The target is a DUF4242 domain-containing protein from Mesorhizobium, possibly one domain of it. The site, approached here by a nanobody, combines helical surface with neighboring loops.

Target sequence: MPRYLVERTFPDGLVVPINDAGVDAMNGVITRNAEKGVTWVQSFVSPDKKHSFCIYDGPSPEAIRSTAQKNSLPVDKITEVRVLDPYFYR

Starting nanobody: QVQLQESGGGLVQAGGSLRLSCTTSGFNYSNSYISWFRQAPGEEREFVGRILLDSGRTRYADSVKGRFTISRDNAKNTFYLQMNSLKTEDTAVYYCAAKHVFMRPQYWGQGTQVTVSS

Computed backbone of the complex, before any changes:
């Protein structure tokens, strides 16, 4: 399964609330991603919360962009990537 | 570009009913919610209720539970606040607001006046 890095900008900062709205939204994201064969792997968020670097597995960059649109999440750039892990070299 | 416009306000007798509408444009509804607030003269804006747009789950302030209901037109850029068993203390300007769960901005309408007479 190809892996993608998605860069996003949130001009006013990303919020990830720990409440019923946040749970509802996250469950919605997971469901919409699964419909397109997209799996969230991991995300990195800048300290000011204005940038995120999200890792997904998915069938194509078009599937990644489609899920971002359905989830109302911004996309600055989608880059196909491969894993390089120091453990691979031990 | 996100715009919200309330309508349906007016004068109503205590015990009566009124339905407010909130029409939205330029807003993406996934991971989002619509809220209603109200403000009486000289008071702070008070939460009334909200609807989570992914699940349809609603939440209401204690002062309006059982009397007010939020719903959505299934076609849908329009949200309703059905107000039943109105009391004089429900007199206020009512506002709808929209927010994406993961983003800070909240978008407001201009408000619609509801006046409940005894």
């Amino acid at each position: 399964m190809p892996r993608y890095l998605v860069e996003r900008t949130f001009p006013d900062g990303l919020v990830v609330p720990i409440n019923d709205a946040g749970v509802d939204a996250m469950n919605g994201v997971i469901t919409r991603n699964a419909e397109k064969g997209v799996t969230w792997v991991q995300s990195f968020v800048s300290p000011d919360k204005k940038h995120s670097f999200c890792i997904y597995d998915g069938p194509s960059p078009e599937a990644i962009r489609s899920t971002a649109q359905k989830n109302s999440l911004p996309v600055d750039k989608i880059t196909e990537v491969r894993v390089l892990d120091p453990y691979f070299y031990r | 570009q996100v715009q919200l416009q309330e309508s349906g306000g007016g004068l109503v007798q205590a015990g009566g009913s009124l339905r407010l509408s909130c029409t939205t444009s330029g807003f993406n509804y996934s991971n989002s919610y619509i809220s209603w607030f109200r403000q009486a003269p000289g008071e702070e804006r008070e939460f009334v209720g909200r609807i989570l747009l992914d699940s349809g789950r609603t939440r209401y302030a204690d002062s309006v539970k059982g009397r007010f209901t939020i719903s959505r037109d299934n076609a849908k850029n329009t949200f309703y606040l059905q107000m039943n068993s109105l009391k004089t203390e429900d007199t206020a300007v009512y506002y709808c607001a929209a927010k994406h769960v993961f983003m800070r901005p909240q978008y407001w309408g201009q408000g619609t006046q509801v006046t409940v007479s005894s």

On the target, the site takes in a loop from Phe10 to Pro17, a helix from Asp20 to Arg32, and the stretch from Lys70 to Pro74. Numbering is sequential along each chain and follows no antibody scheme. All structures and outcomes here are computed rather than measured, so real binding may differ.

Each round edits the parent sequence, the best design so far, which is replaced only when a variant improves on it. Edited residues are always the binder's, and the residues they touch are the target's.

Problem 1. Gln106 in CDR3 makes no steady target contact. Does Gln106→Glu compromise recognition of the target?

Solution. No, predicted recognition is unaffected. Glutamate also finds no partner, probably explaining why its charge matters little. The edit is not kept.

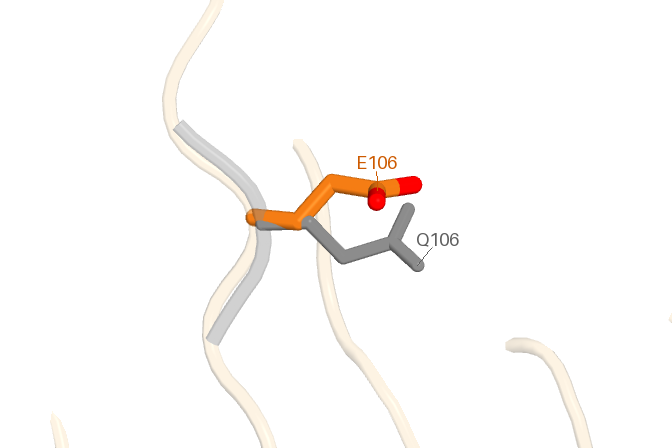
Gln106→Glu, with the old side chain gray and the new one orange; target residues, blue in close-ups, are too distant to appear. Only one of the repeated predictions is pictured each time, with dashes for its possible hydrogen bonds; the discussion ignores those that don't recur across predictions.

Problem 2. Arg50 in CDR2 forms a salt bridge with Asp20. In CDR3, Phe102 rests against Ala25 and Met26 and pairs backbones with Val15, while Arg104 touches Val15 and hydrogen-bonds to Asp12's backbone. Do Arg50→Ile, Phe102→Leu and Arg104→Lys undermine what the parent sequence does well?

Solution. Yes, they severely undermine predicted binding. No reliable pose emerges. Losing the salt bridge or the aromatic ring could be responsible, but the effects cannot be separated.

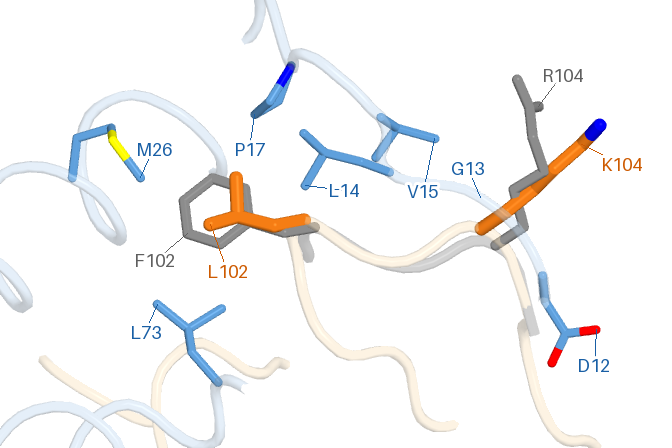
Phe102→Leu and Arg104→Lys, with target Asp12, Val15 and Met26.

Problem 3. Val101 in CDR3 nestles against Pro17, Ala21 and Ala25, beside Phe102 on Ala25 and Met26. Do Val101→Ser and Phe102→Trp leave binding intact?

Solution. No, they greatly impair predicted binding, and the binder's placement becomes uncertain. Serine may be too polar for this nonpolar patch, or tryptophan too bulky.

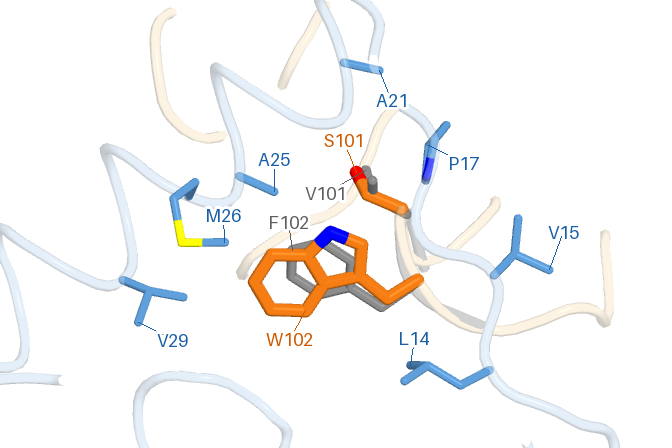
Val101→Ser and Phe102→Trp, with target Pro17, Ala25 and Met26.

Problem 4. Arg57 in CDR2 forms a salt bridge with Asp24. By your best estimate, does Arg57→His strengthen, weaken or preserve binding?

Solution. It preserves binding, by this prediction. Histidine makes no lasting contact, suggesting that the bridge is dispensable. The parent sequence retains Arg57.

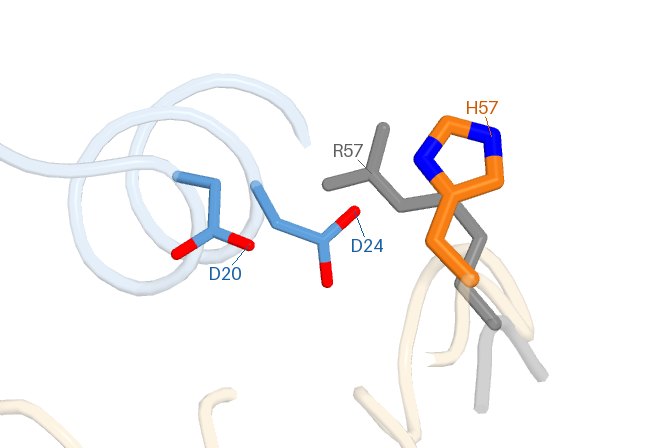
Arg57→His, with target Asp20 and Asp24.

Problem 5. Asn28 in CDR1 hydrogen-bonds to Ser72, Ser55 in CDR2 to Asp24, and Arg104 to Asp12's backbone. Do Asn28→Met, Ser55→Gly and Arg104→Tyr make the binder stickier?

Solution. No, it is predicted to be far less sticky and cannot be placed confidently. Removing polar contacts from all three loops at once may be too costly.

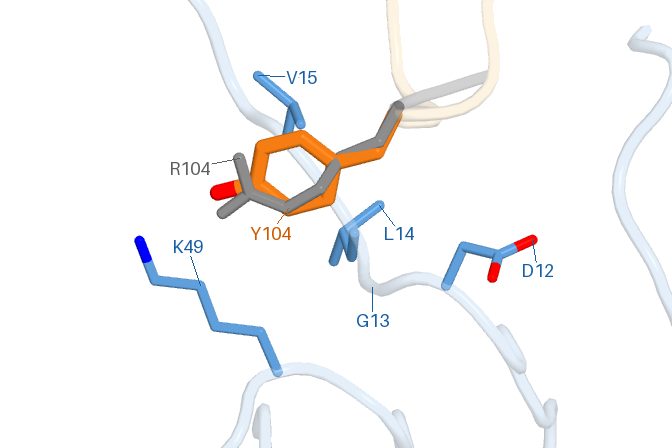
Arg104→Tyr, with target Asp12, Gly13 and Val15.

Problem 6. Asp54 in CDR2 forms a salt bridge with Arg32 but lies near the like-charged Asp24. Does Asp54→Glu compromise recognition?

Solution. No, modelled recognition is about the same. Glutamate keeps the bridge, touches Asp24 and Gly28, and bonds to Asp24 through its backbone. Binder Ser30 loses its bond to target Ser72, perhaps offsetting these gains. The edit is not kept.

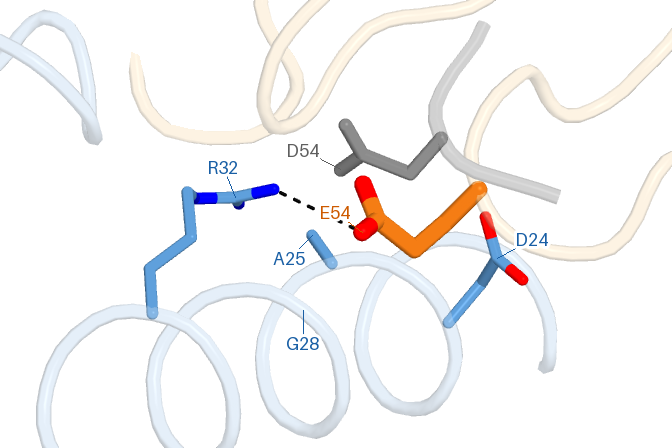
Asp54→Glu, with target Asp24, Gly28 and Arg32.

Problem 7. In CDR1, Ser30 hydrogen-bonds to Ser72 and Lys70's backbone, while Asn31 touches Ala25 and bonds to Arg32 and Asn71's backbone. Arg104 contacts Asp12 and Val15. Do Ser30→Thr, Asn31→Ser and Arg104→Lys undermine the parent sequence's strengths?

Solution. No, they build on them, improving predicted binding, and all three carry forward. Thr30 keeps both bonds and adds packing against Arg32 and Lys70. Ser31 gives up only the Asn71 bond, and Lys104 trades the Asp12 bond for backbone pairing with Gly13. Threonine's extra methyl group may help, though no edit is isolated.

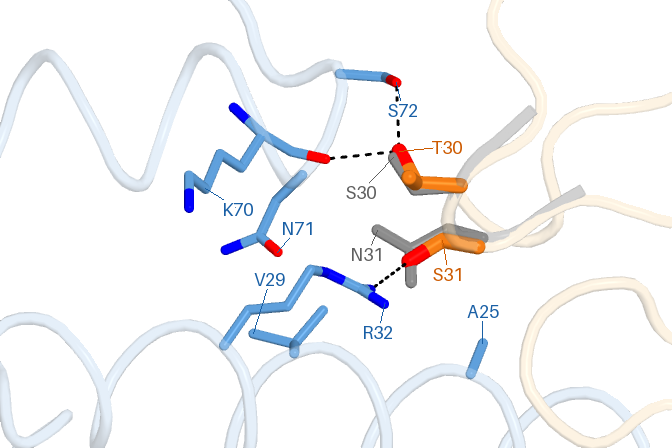
Ser30→Thr and Asn31→Ser, with target Arg32, Lys70 and Ser72.

Problem 8. Ser31 touches Ala25 and hydrogen-bonds to Arg32. Does Ser31→Asp leave binding intact?

Solution. No, predicted binding is badly impaired, although the nearby Arg32 might seem to invite a negative charge. There is no dependable pose to explain this. One possibility is that the carboxylate sheds water without finding a well-aligned partner.

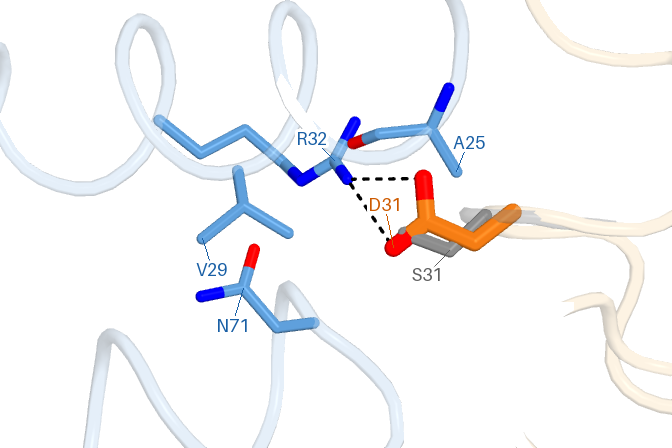
Ser31→Asp, with target Ala25, Val29 and Arg32.

Problem 9. Met103 in CDR3 lies against Phe10 and Leu73. Would you expect Met103→Tyr to strengthen, weaken or preserve binding?

Solution. It strengthens computed binding and joins the parent sequence. Tyrosine still touches Phe10 and adds a hydrogen bond to Ser72's backbone. Binder Phe102 gains contact with Leu14 and Val29, while binder Asn28 and Pro105 lose packing against Ser72 and Asp12, respectively. A ring tipped with a hydroxyl probably suits this mix of nonpolar surface and available backbone.

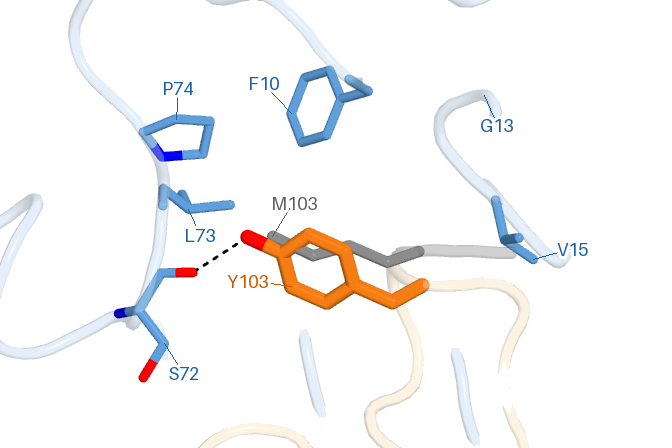
Met103→Tyr, with target Phe10, Ser72 and Leu73.

Problem 10. Tyr33 in CDR1 touches Ala21, Arg50 pairs with Asp20, and Phe102 sits among Leu14, Ala25, Met26 and Val29. Do Tyr33→Phe, Arg50→Ser and Phe102→Thr make the binder stickier?

Solution. No, it is expected to be much less sticky, with no convincing pose. Threonine probably underfills the ring's space, and serine cannot replace the salt bridge.

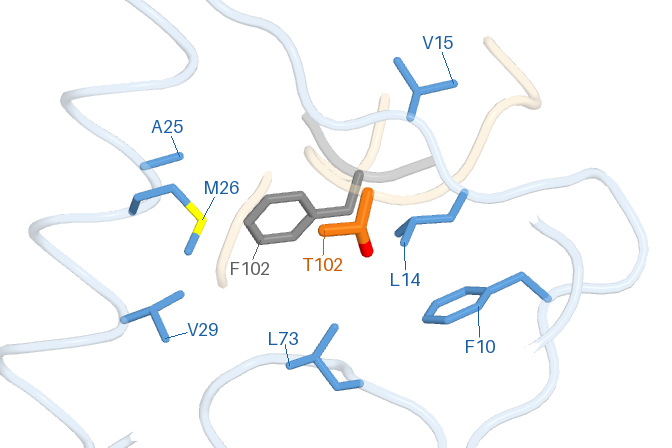
Phe102→Thr, with target Leu14, Met26 and Val29.

Problem 11. In CDR2, Leu52 leans on Ala21 and Asp24, while Leu53 only grazes Asp24. Do Leu52→Asn and Leu53→Ser compromise recognition?

Solution. Yes, predicted recognition is heavily compromised. Asn52 retains Asp24 but loses Ala21, and Ser53 makes no steady contact. Reduced nonpolar packing may contribute, but these modest contact changes do not fully explain the drop.

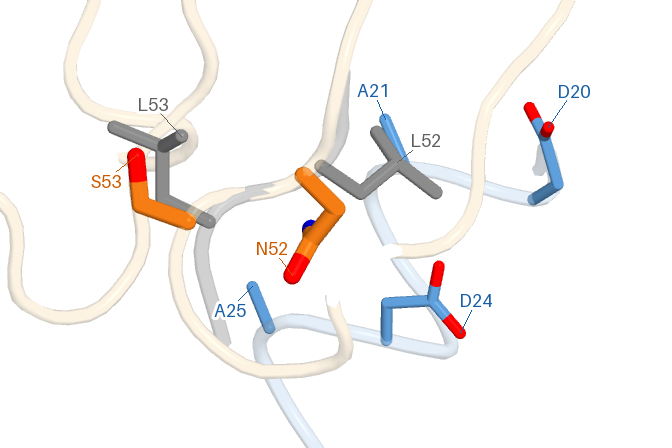
Leu52→Asn and Leu53→Ser, with target Ala21 and Asp24.

Problem 12. Tyr33 touches Ala21, and Val101 meets Pro17, Ala21 and Ala25. Do Tyr33→Phe and Val101→Asp undermine the parent sequence's fit?

Solution. Yes, the predicted fit suffers greatly, leaving no trustworthy pose. Burying a charge against proline and alanines is the likelier cause, though the lost tyrosine hydroxyl may also matter.

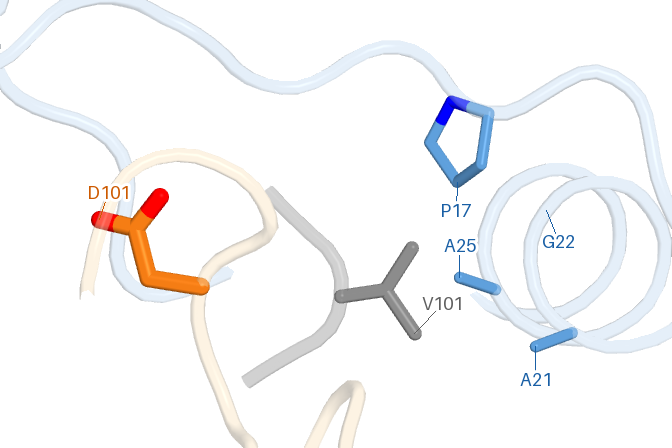
Val101→Asp laid onto the parent's pose, with target Pro17, Ala21 and Ala25.

Problem 13. Leu52 contacts Ala21 and Asp24, Arg59 in CDR2 brushes Asp20, and Tyr103 engages Phe10 and Ser72. Do Leu52→Tyr, Arg59→Tyr and Tyr103→Phe leave binding intact?

Solution. No, they impair modelled binding. Tyr52 adds contact with Asp20, but binder Arg50 loses its salt bridge there. Phe103 keeps Phe10 but lacks the hydroxyl for Ser72. These polar losses plausibly outweigh the added packing.

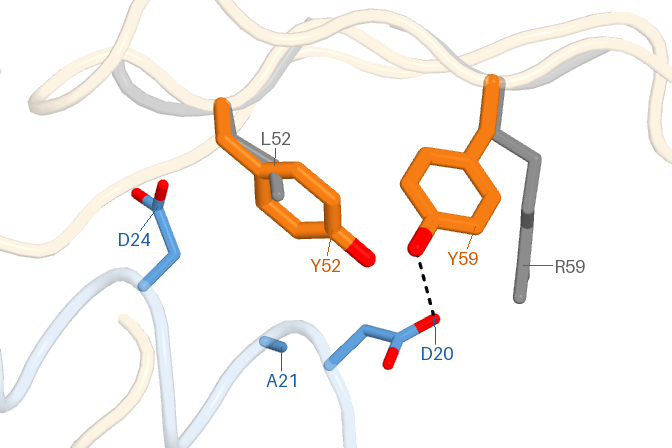
Leu52→Tyr and Arg59→Tyr, with target Asp20, Ala21 and Asp24.

Problem 14. Ser31 bonds to Arg32 and Ala25's backbone, Leu53 skims Asp24, and Phe102 contacts Leu14, Ala25, Met26 and Val29. Do you estimate that Ser31→Pro, Leu53→His and Phe102→Met strengthen, weaken or preserve binding?

Solution. They weaken it sharply, by this prediction, and the pose is unresolved. Proline cannot donate hydrogen bonds, and flexible methionine may replace a flat ring poorly.

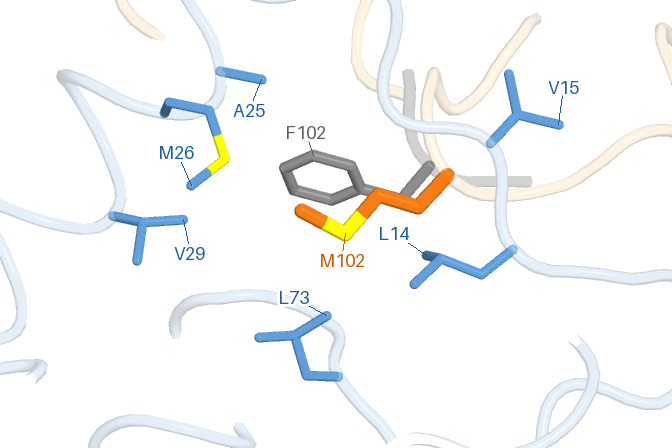
Phe102→Met, with target Leu14, Met26 and Val29.

Problem 15. Val101 fits against Pro17, Ala21 and Ala25, while Tyr103 touches Phe10 and bonds to Ser72. Do Val101→Leu and Tyr103→Phe make the binder stickier?

Solution. No, it is computed to be far less sticky, with no secure placement. Tyr103→Phe also appears in the milder loss of round 13, hinting that leucine fits valine's space poorly.

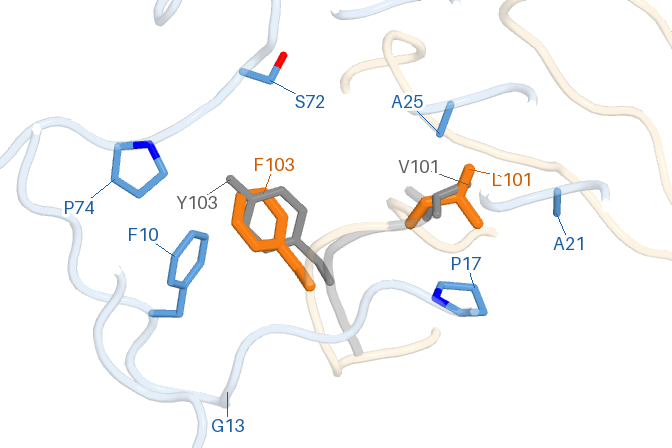
Val101→Leu and Tyr103→Phe, with target Phe10, Pro17, Ala21 and Ser72.

Problem 16. Asp54 touches Gly28 and pairs with Arg32, close to the negative Asp24. Pro105 in CDR3 now has no steady contact. Do Asp54→Tyr and Pro105→Val compromise recognition?

Solution. No, predicted recognition improves, and both edits carry forward. Tyr54 gives up the salt bridge but lies along target Asp24, Asn27, Gly28 and Thr31, hydrogen-bonding to Thr31 and, through its backbone, to Asp24. Broader packing and relief of charge repulsion probably help. Val105 has no steady partner, but an effect on loop shape remains possible.

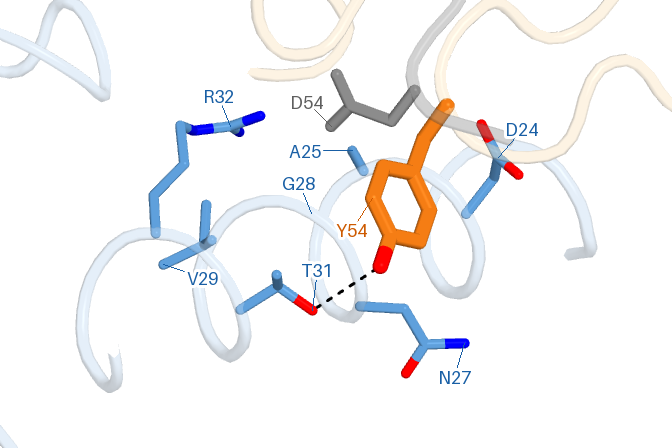
Asp54→Tyr, with target Asp24, Asn27, Gly28 and Thr31.

Problem 17. Thr30 now rests on Asn71, and Ser31 touches Ala25 and bonds to Arg32. Do Thr30→Trp and Ser31→Val undermine what the parent sequence achieves?

Solution. Yes, predicted binding falls steeply, and no clear pose emerges. Tryptophan may crowd the target, and valine lacks serine's hydrogen-bonding hydroxyl.

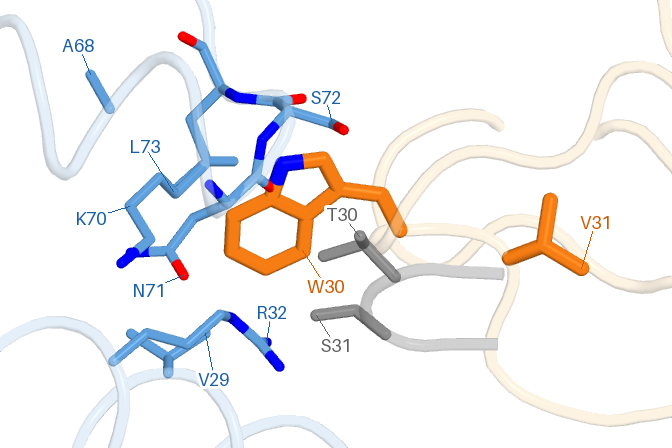
Thr30→Trp and Ser31→Val laid onto the parent's pose, with target Arg32, Lys70 and Asn71.

Problem 18. Ser31, Val101 and Phe102 all touch Ala25, with other partners including Arg32, Pro17 and Met26, respectively. Do Ser31→Tyr, Val101→Leu and Phe102→Met leave binding intact?

Solution. No, computed binding is severely impaired. Tyr31 reaches Val29 and Asn71, Leu101 keeps Pro17 and Ala21, and Met102 retains only Leu14. All three lose Ala25, while binder Arg50, Tyr103 and Lys104 lose polar links to Asp20, Ser72 and Asp12, respectively. A poor central fit seems to disturb the wider interface.

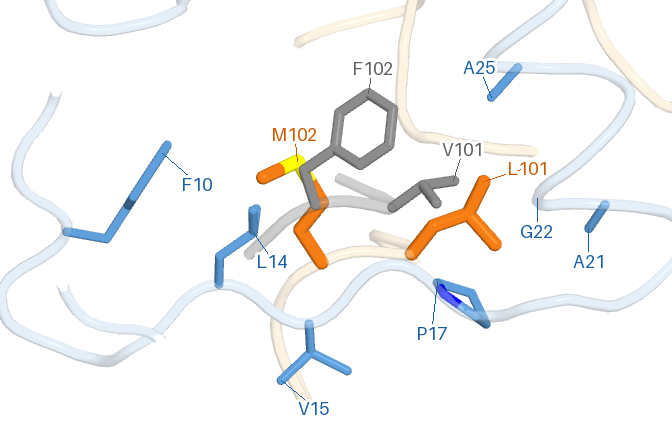
Val101→Leu and Phe102→Met, with target Leu14, Pro17, Ala21 and Ala25.

Problem 19. Tyr103 lies against Phe10 and bonds to Ser72's backbone. By your estimate, does Tyr103→Pro strengthen, weaken or preserve binding?

Solution. It greatly weakens predicted binding. Proline merely grazes Ser72. Binder Phe102 gains Val16 but loses Leu14 and its backbone bond with Val15, and binder Ser31 loses its bond to Arg32. Besides removing tyrosine's contacts, proline probably distorts CDR3.

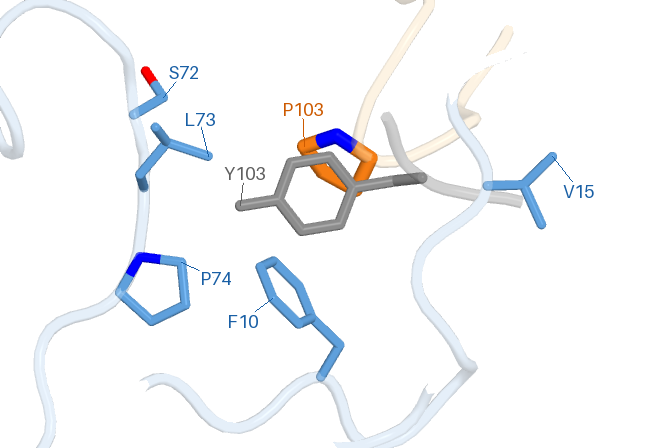
Tyr103→Pro, with target Phe10, Val15 and Ser72.

The best design overall comes from round 16 and is predicted to bind far better than the start. It carries Ser30→Thr, Asn31→Ser, Asp54→Tyr, Met103→Tyr, Arg104→Lys and Pro105→Val, and its interface is modelled with confidence.

Final sequence: QVQLQESGGGLVQAGGSLRLSCTTSGFNYTSSYISWFRQAPGEEREFVGRILLYSGRTRYADSVKGRFTISRDNAKNTFYLQMNSLKTEDTAVYYCAAKHVFYKVQYWGQGTQVTVSS

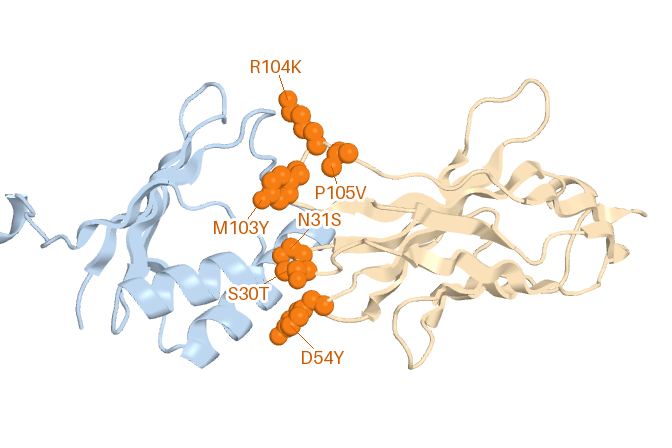
The final complex, with the target pale blue, the binder pale orange and side chains that differ from the start as orange spheres.

Against this target, the predictions favor a closely fitted nonpolar core in CDR3. Compact Val101 meets target Pro17, Ala21 and Ala25, while aromatic Phe102 sits among target Leu14, Ala25, Met26 and Val29 and pairs backbones with Val15. Tyr103 offers a ring to target Phe10 and a hydroxyl to Ser72's backbone, and Lys104 lies along target Asp12 and Val15.

Around that core, they favor small hydroxyl-bearing residues at binder positions 30 and 31, with nonpolar Leu52 and aromatic Tyr54 against the helix. Binder Arg50 and Arg59 supply positive charge to target Asp20, while binder Asn28 and Ser55 hydrogen-bond to target Ser72 and Asp24, respectively. Binder positions 57 and 106 tolerate the edits tried.

The clearest things to avoid in the binder are aspartate at 31 and proline at 103. Combined edits also argue, less directly, against polar or larger residues at 101, replacing Phe102 or Arg50, bulky residues at 30 and 31, and making both 52 and 53 polar.